Q: The target is a single-stranded DNA-binding protein from Saccharomycetales: MLRLQARTFSSTARAQLAKINLIGTIGSDVTKATTSTGKEYVRYSLAVDSRSKNNDSTSWFNIACFNENQANFMSERLGKGARVYVEADVSNSLVEREDGSKYISWVLFQNNLEVVRFPKREEPAESE

The starting design is an 85-residue minibinder: SFFSYKEMQEIKKILLFLAYLINYYIDNIELDENKKYTIFIFVHVFEQWVKKTFSRPDLSDKDVFRAIRRFIFLLFQVHRIITSP

Folding the sequences together gives this model.
Amino acid sequence: MLRLQARTFSSTARAQLAKINLIGTIGSDVTKATTSTGKEYVRYSLAVDSRSKNNDSTSWFNIACFNENQANFMSERLGKGARVYVEADVSNSLVEREDGSKYISWVLFQNNLEVVRFPKREEPAESE
Amino acid sequence: SFFSYKEMQEIKKILLFLAYLINYYIDNIELDENKKYTIFIFVHVFEQWVKKTFSRPDLSDKDVFRAIRRFIFLLFQVHRIITSP
């Protein structure tokens, strides 16, 4: 523990933490959305593969980024197939459907992003 | 039918205006940023559903009542998020 000076009694007594770090592949377009009050954000899905002896599986995470600079960068430079490292806060909400059934909606709120590999989005080789 | 097409479009405008007011209010109170963002996403999903539903050529009274019901659920969801620990 090399950075010990950050803890306080107040911080320790009330500290709550739900964070996640992911390395994965963006599996959706990264399109900006705008709230009705003009706040811009992006939502995207991230695929994280895991391998086991006889089974491969993919975990899908829904990520939202309300950091304007990161959202702009991602919508302009990234998309399906990009490999990224993401740091995010974990959040969920209980959502009720019209038929009365309920499910838990998980959303990760991006704090930081690092690109591992840009998407292979070359201009078409004029194969049209 | 209980509503005319013109009345249905006025109800759409009212619902979208009320959704805008939720976002405006949330933008202007002290609240955890992730709670604000959660509310913005729920309001956006509601707004997109309303716009899509009210653009259908077969729009019916049932759709209008469902939209009102969904808005009421949105208000309860927003209240729950604001008041959670």

Where do they meet?

A: The site spans several target strands and nearby loops. Binder helix 1 meets the target's S36 and T37 loop. Helix 2 lies across the strands, against target aromatics Y41, F66 and F109, while helix 3 reaches target L94 and E98. Every structure and binding outcome here is computed rather than measured.

Q: With the starting design as the baseline, does R66Y+R70L leave the target bound more firmly?

A: No, less firmly, according to the prediction. Both helix 3 arginines form salt bridges with target E98 in the baseline, and the candidate has no reliable placement. Removing two positive charges beside that glutamate probably hurts, though neither substitution can be blamed individually.

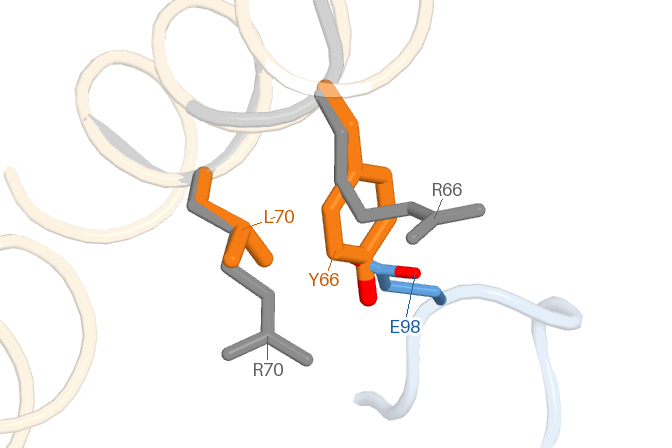
R66Y+R70L is overlaid on the baseline pose near target E98, with old side chains gray, new ones orange and target residues blue. Each close-up shows one of several predicted models, with close polar atoms joined by dashes; only those that persist from model to model count as bonds in the text.

Q: Which direction does binding move with F40Y?

A: Sharply upward in the model, so F40Y enters the baseline. This helix 2 ring rests against target T35, K39 and F66 before and after, while binder D27 gains packing against target T37. Tyrosine keeps the aromatic surface and adds a hydroxyl, which may suit these partly polar surroundings, although no new hydrogen bond appears.

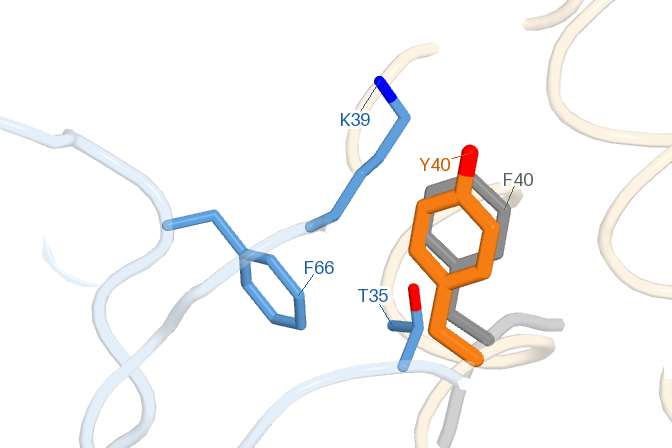
F40Y is shown with target T35, K39 and F66.

Q: Does N23L make the binder bind better?

A: No, it is predicted to bind far worse. On helix 1, N23 hydrogen-bonds to target S36, whereas leucine, whose side chain cannot, leans against target T37. Binder D27 and Y40 also lose packing against target T37 and T35 respectively, and binder R69 loses a salt bridge to target E98. Nonpolar contact seems a poor replacement for that hydrogen bond.

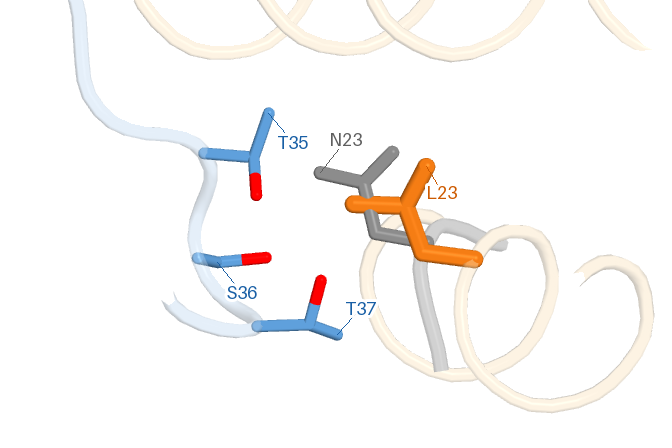
N23L is shown with target T35, S36 and T37.

Q: In the model, does Y37L tighten or loosen the complex?

A: It loosens it greatly. Binder Y37, on helix 2, sits against target F66 and F109, and with leucine the binding arrangement becomes uncertain. A smaller, branched side chain probably cannot replace the broad surface that tyrosine offers those rings.

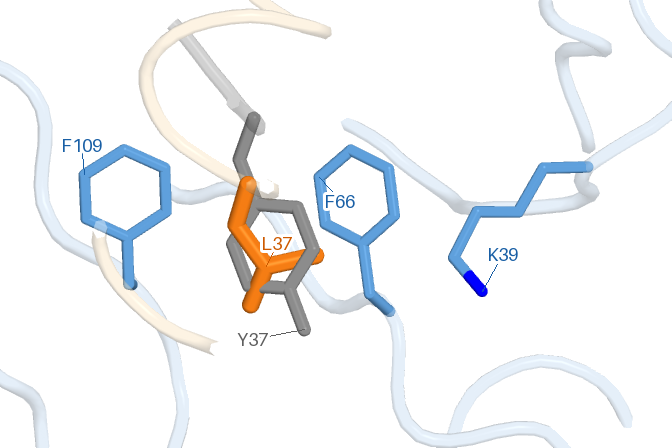
Y37L is shown with target K39, F66 and F109.

Q: Does the N23Q candidate show enhanced affinity over the baseline?

A: No, predicted affinity is greatly diminished, and no dependable pose emerges. Glutamine keeps the amide that N23 uses to bond with target S36 but carries it one carbon farther out. That suggests reach matters here as well as polarity.

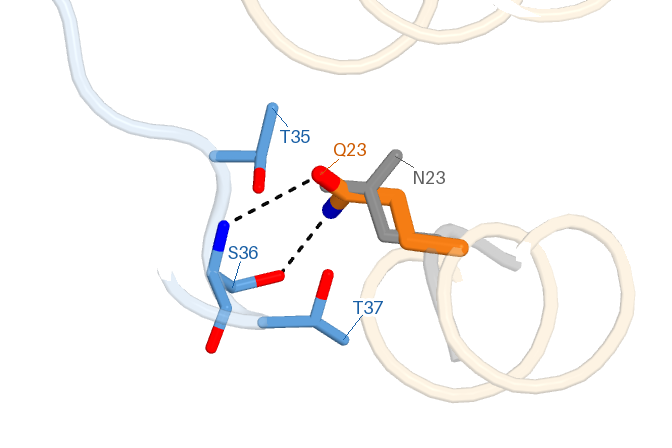
N23Q is shown with target T35, S36 and T37.

Q: Is the target held more firmly with Y24H?

A: No, about as firmly in the model, so Y24 stays. Either ring at this helix 1 position only grazes target T37, which may explain the tolerance. The salt bridge from binder R69 to target E98 disappears without evident cost.

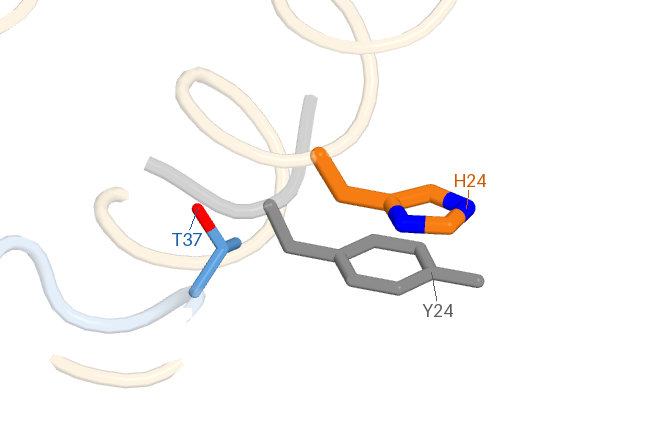
Y24H is shown with target T37.

Q: Which way does binding go with I41Y?

A: Steeply downward, by prediction. Binder I41, on helix 2, nestles among target Y41, F66 and F109, and the tyrosine candidate cannot be placed with confidence. A bulky, rigid ring may fit poorly in a space that accommodates isoleucine.

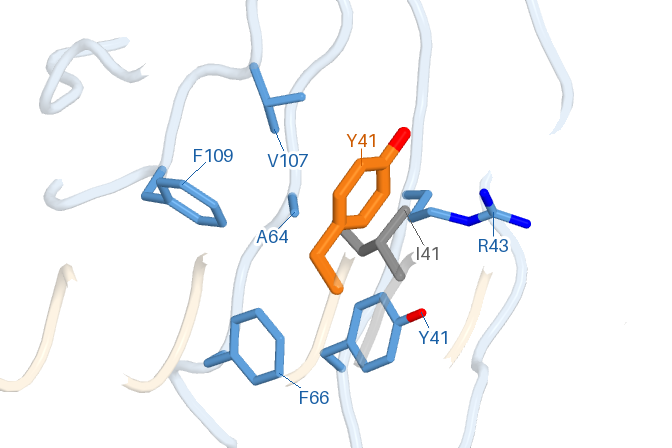
Binder I41Y is shown with target Y41, R43, A64, F66, V107 and F109.

Q: Does F73L improve binding?

A: Yes, predicted binding goes up, and L73 is carried forward. Both side chains contact target E98 from helix 3, but binder R70 now packs against that glutamate too. The smaller leucine may let the neighbouring arginine settle closer.

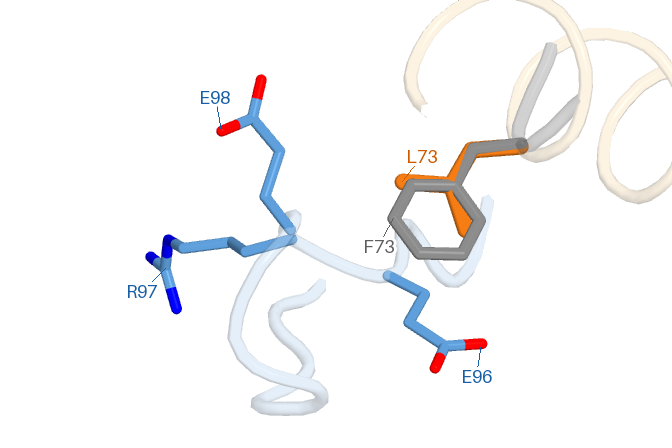
F73L is shown with target E96, R97 and E98.

Q: Does R70P tighten or loosen the modelled complex?

A: It loosens it severely. R70 provides packing and a salt bridge to target E98, which proline scarcely reaches, and binder R66 loses its packing there as well. Proline also lacks the backbone amide hydrogen that a helix uses, so it may distort helix 3 besides removing a charge.

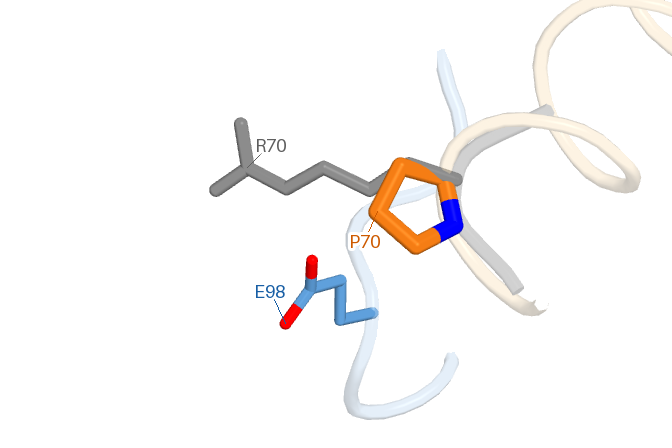
R70P is shown with target E98.

Q: Is affinity enhanced with D27T?

A: No, computed affinity is much diminished. D27, on helix 1, hydrogen-bonds to target T37 and packs against it, while the candidate has no trustworthy pose. Threonine can form hydrogen bonds, but its neutral, branched side chain probably cannot reproduce the carboxylate's interaction.

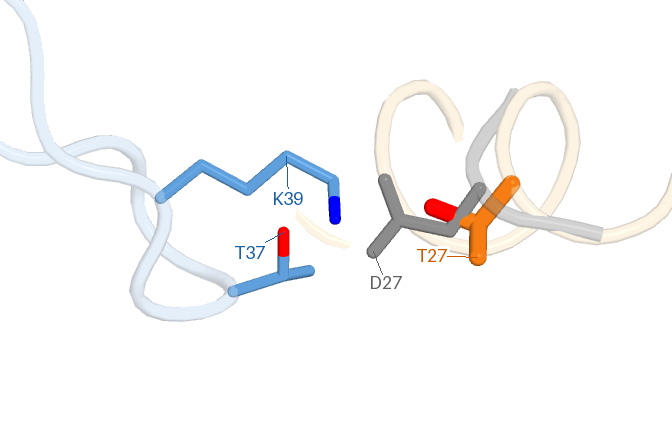
D27T is overlaid on the baseline pose near target T37 and K39.

Q: Does I41F give a firmer hold on the target?

A: No, the predicted hold is far weaker. Isoleucine's packing against target Y41, F66 and F109 gives way to an uncertain pose. Phenylalanine lacks tyrosine's hydroxyl yet also fares badly, which points to the ring's size or shape as the problem.

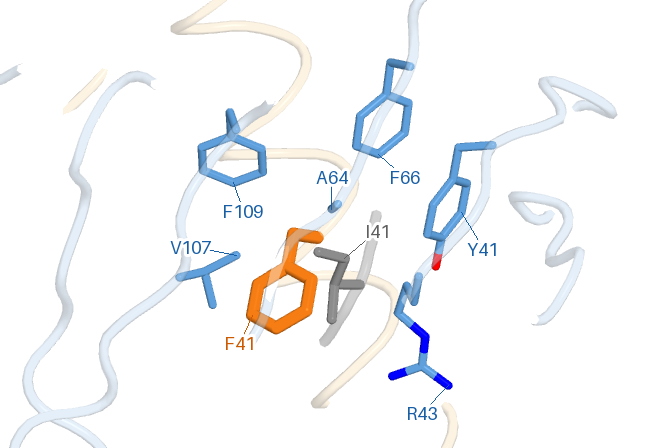
Binder I41F is shown with target Y41, R43, A64, F66, V107 and F109.

Q: Where does Y24Q+L73D take binding?

A: Far downward in the prediction. Binder position 24 still just brushes target T37, but D73 has no stable target contact where leucine lay against E98. Placing a negative charge near that glutamate is a plausible cause, although the pairing leaves each substitution's share unresolved.

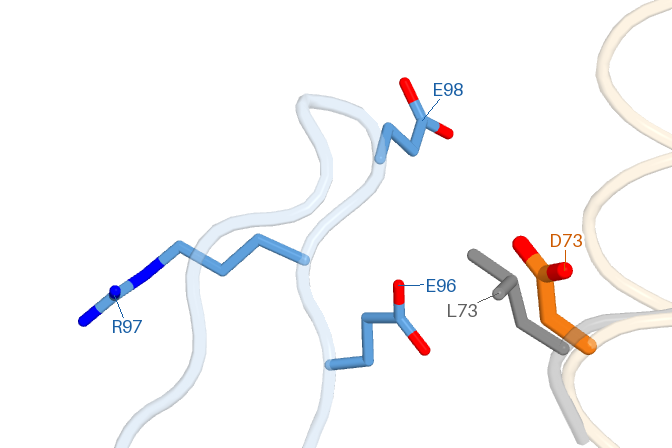
L73D is shown with target E96, R97 and E98.

Q: Does the binder do better with I41L+R66K?

A: No, modelled binding stays about the same, and neither substitution is kept. L41 retains contact with target Y41, F66 and F109 and adds R43 and V107. K66 still lies against target E98 but lacks arginine's salt bridge. These conservative changes may each be neutral, or a gain may offset a loss.

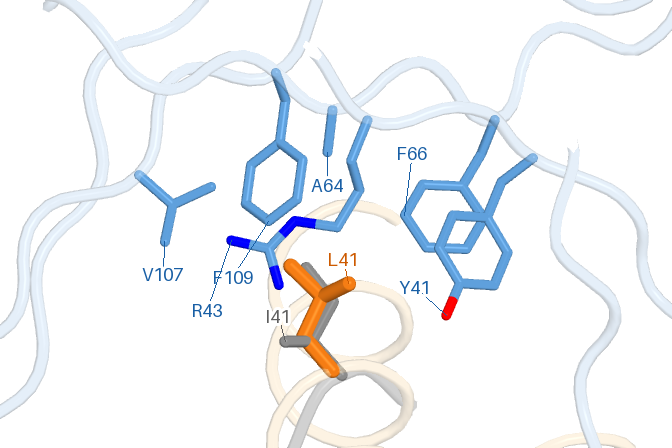
Binder I41L is shown with target Y41, R43, A64, F66, V107 and F109.

Q: Is the computed complex tighter or looser with L73P?

A: Looser. Leucine's packing against target E98 is lost, and proline makes no lasting target contact. Both the missing contact and strain in helix 3 could contribute.

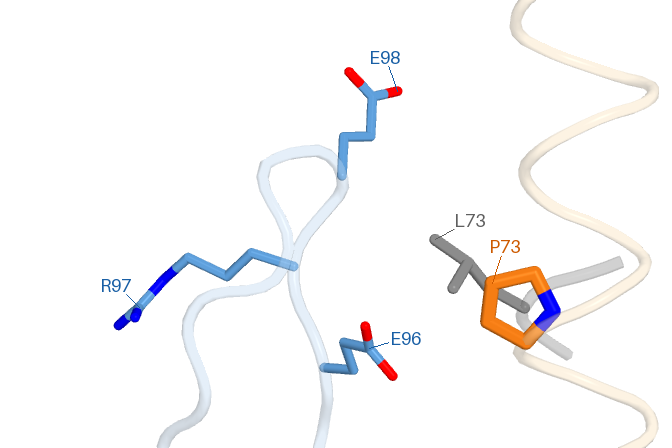
L73P is shown with target E96, R97 and E98.

Q: Does V45D enhance affinity over the baseline?

A: Yes, predicted affinity is enhanced, and D45 joins the baseline. Valine on helix 2 hardly meets target R43, whereas aspartate forms a salt bridge with it. The gain likely comes from giving that positive side chain an oppositely charged partner.

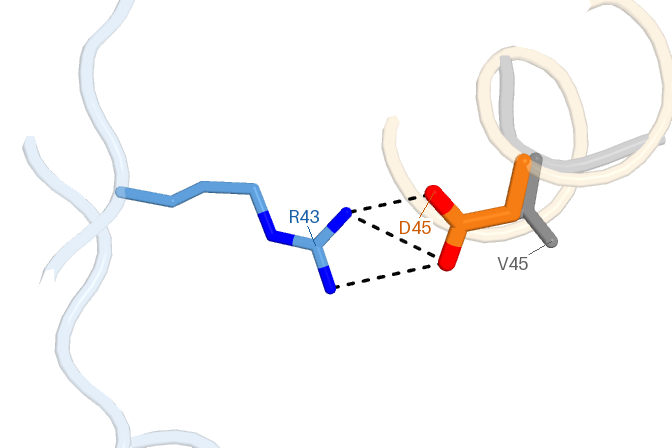
V45D is shown with target R43.

Q: With D45 in place, does I41F leave the target bound more firmly?

A: No, far less firmly in the model. The ring contacts target R43 and V107 instead of Y41, F66 and F109. Binder N34 gains packing against target D89, but binder D27, H44 and L73 lose theirs against target T37, A33 and E98 respectively. A poorly fitting ring seems to disturb all three helices' contacts.

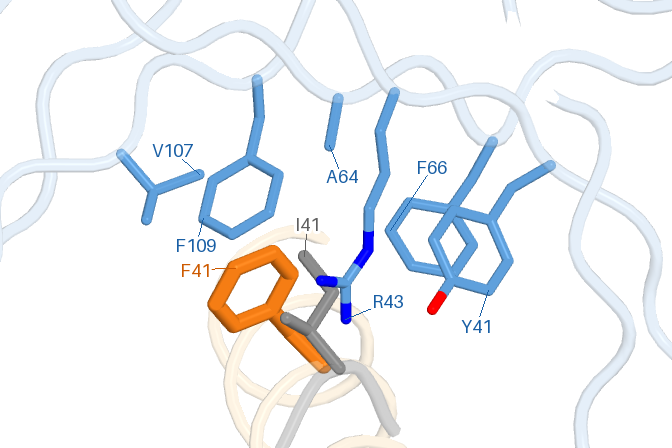
Binder I41F is shown with target Y41, R43, A64, F66, V107 and F109.

Q: In which direction does E33K+F76R move binding?

A: Upward, by prediction, and both substitutions are kept. Neither original residue has a consistent target contact. R76 on helix 3 now forms a salt bridge with target E96, while K33 on helix 2 lightly touches target D89 and N111. Both put positive charge near acidic residues. The bridge is the clearer interaction, but neither substitution is assessed alone.

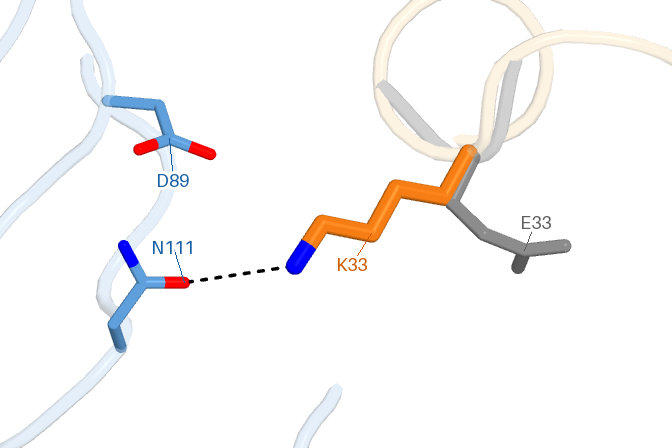
E33K is shown with target D89 and N111.

Q: Does R66K on its own make binding better?

A: No, expected binding is about the same, so R66 remains. Lysine again keeps the packing against target E98 without the salt bridge. That particular bridge appears dispensable, at least while the position stays positive and binder R70 is present.

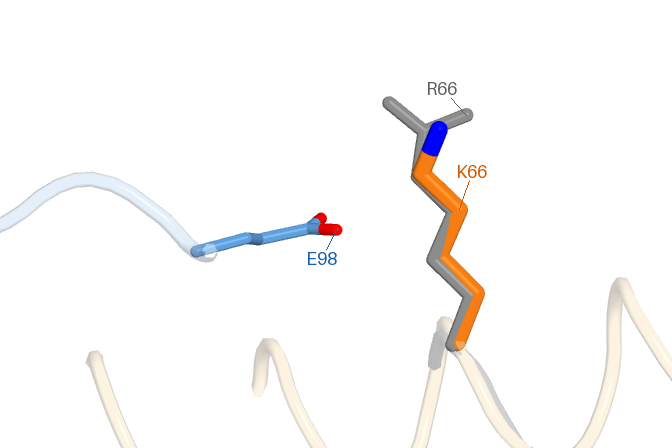
R66K is shown with target E98.

Q: Which design ranks best overall?

A: The one carrying E33K+F40Y+V45D+F73L+F76R, which has a confidently modelled interface and is predicted to bind far better than the start: SFFSYKEMQEIKKILLFLAYLINYYIDNIELDKNKKYTIYIFVHDFEQWVKKTFSRPDLSDKDVFRAIRRFILLLRQVHRIITSP

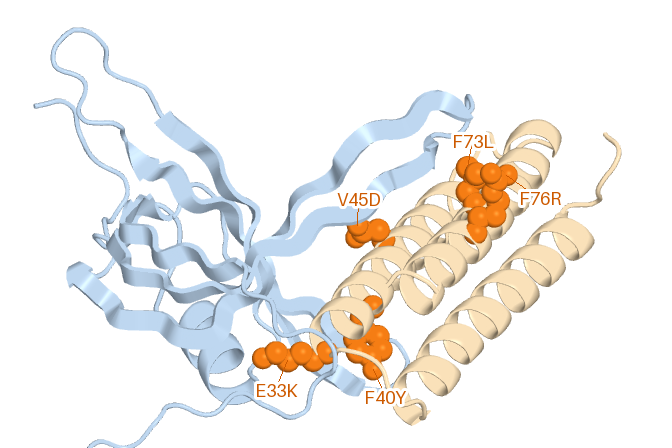
The whole final complex is shown with the target pale blue, the binder pale orange and side chains that differ from the start as orange spheres.

Q: What does this target want from a binder?

A: On helix 2, the predictions favor Y37 against target F66 and F109, tyrosine over phenylalanine at 40, and an aliphatic residue at 41. Isoleucine serves there, and leucine appears tolerated alongside R66K. An aspartate at 45 complements target R43.

On helix 1, they favor short polar side chains, N23 and D27, hydrogen-bonded to target S36 and T37. Binder position 24 seems less demanding.

On helix 3, they favor positive residues facing target E96 and E98: R70, arginine or lysine at 66, and R76, whose support comes only together with K33. Leucine is preferred at 73. Binder N34, H44, E47, Q77 and R80 make further polar contacts, but no candidate tests their importance.

The predictions argue against aromatic rings at binder position 41, leucine at 37, altering the reach or chemistry of 23 and 27, and removing the charges at 66 and 70 together. They also disfavor proline at 70 or 73 and, more tentatively, an acidic residue at 73 beside the target's glutamates.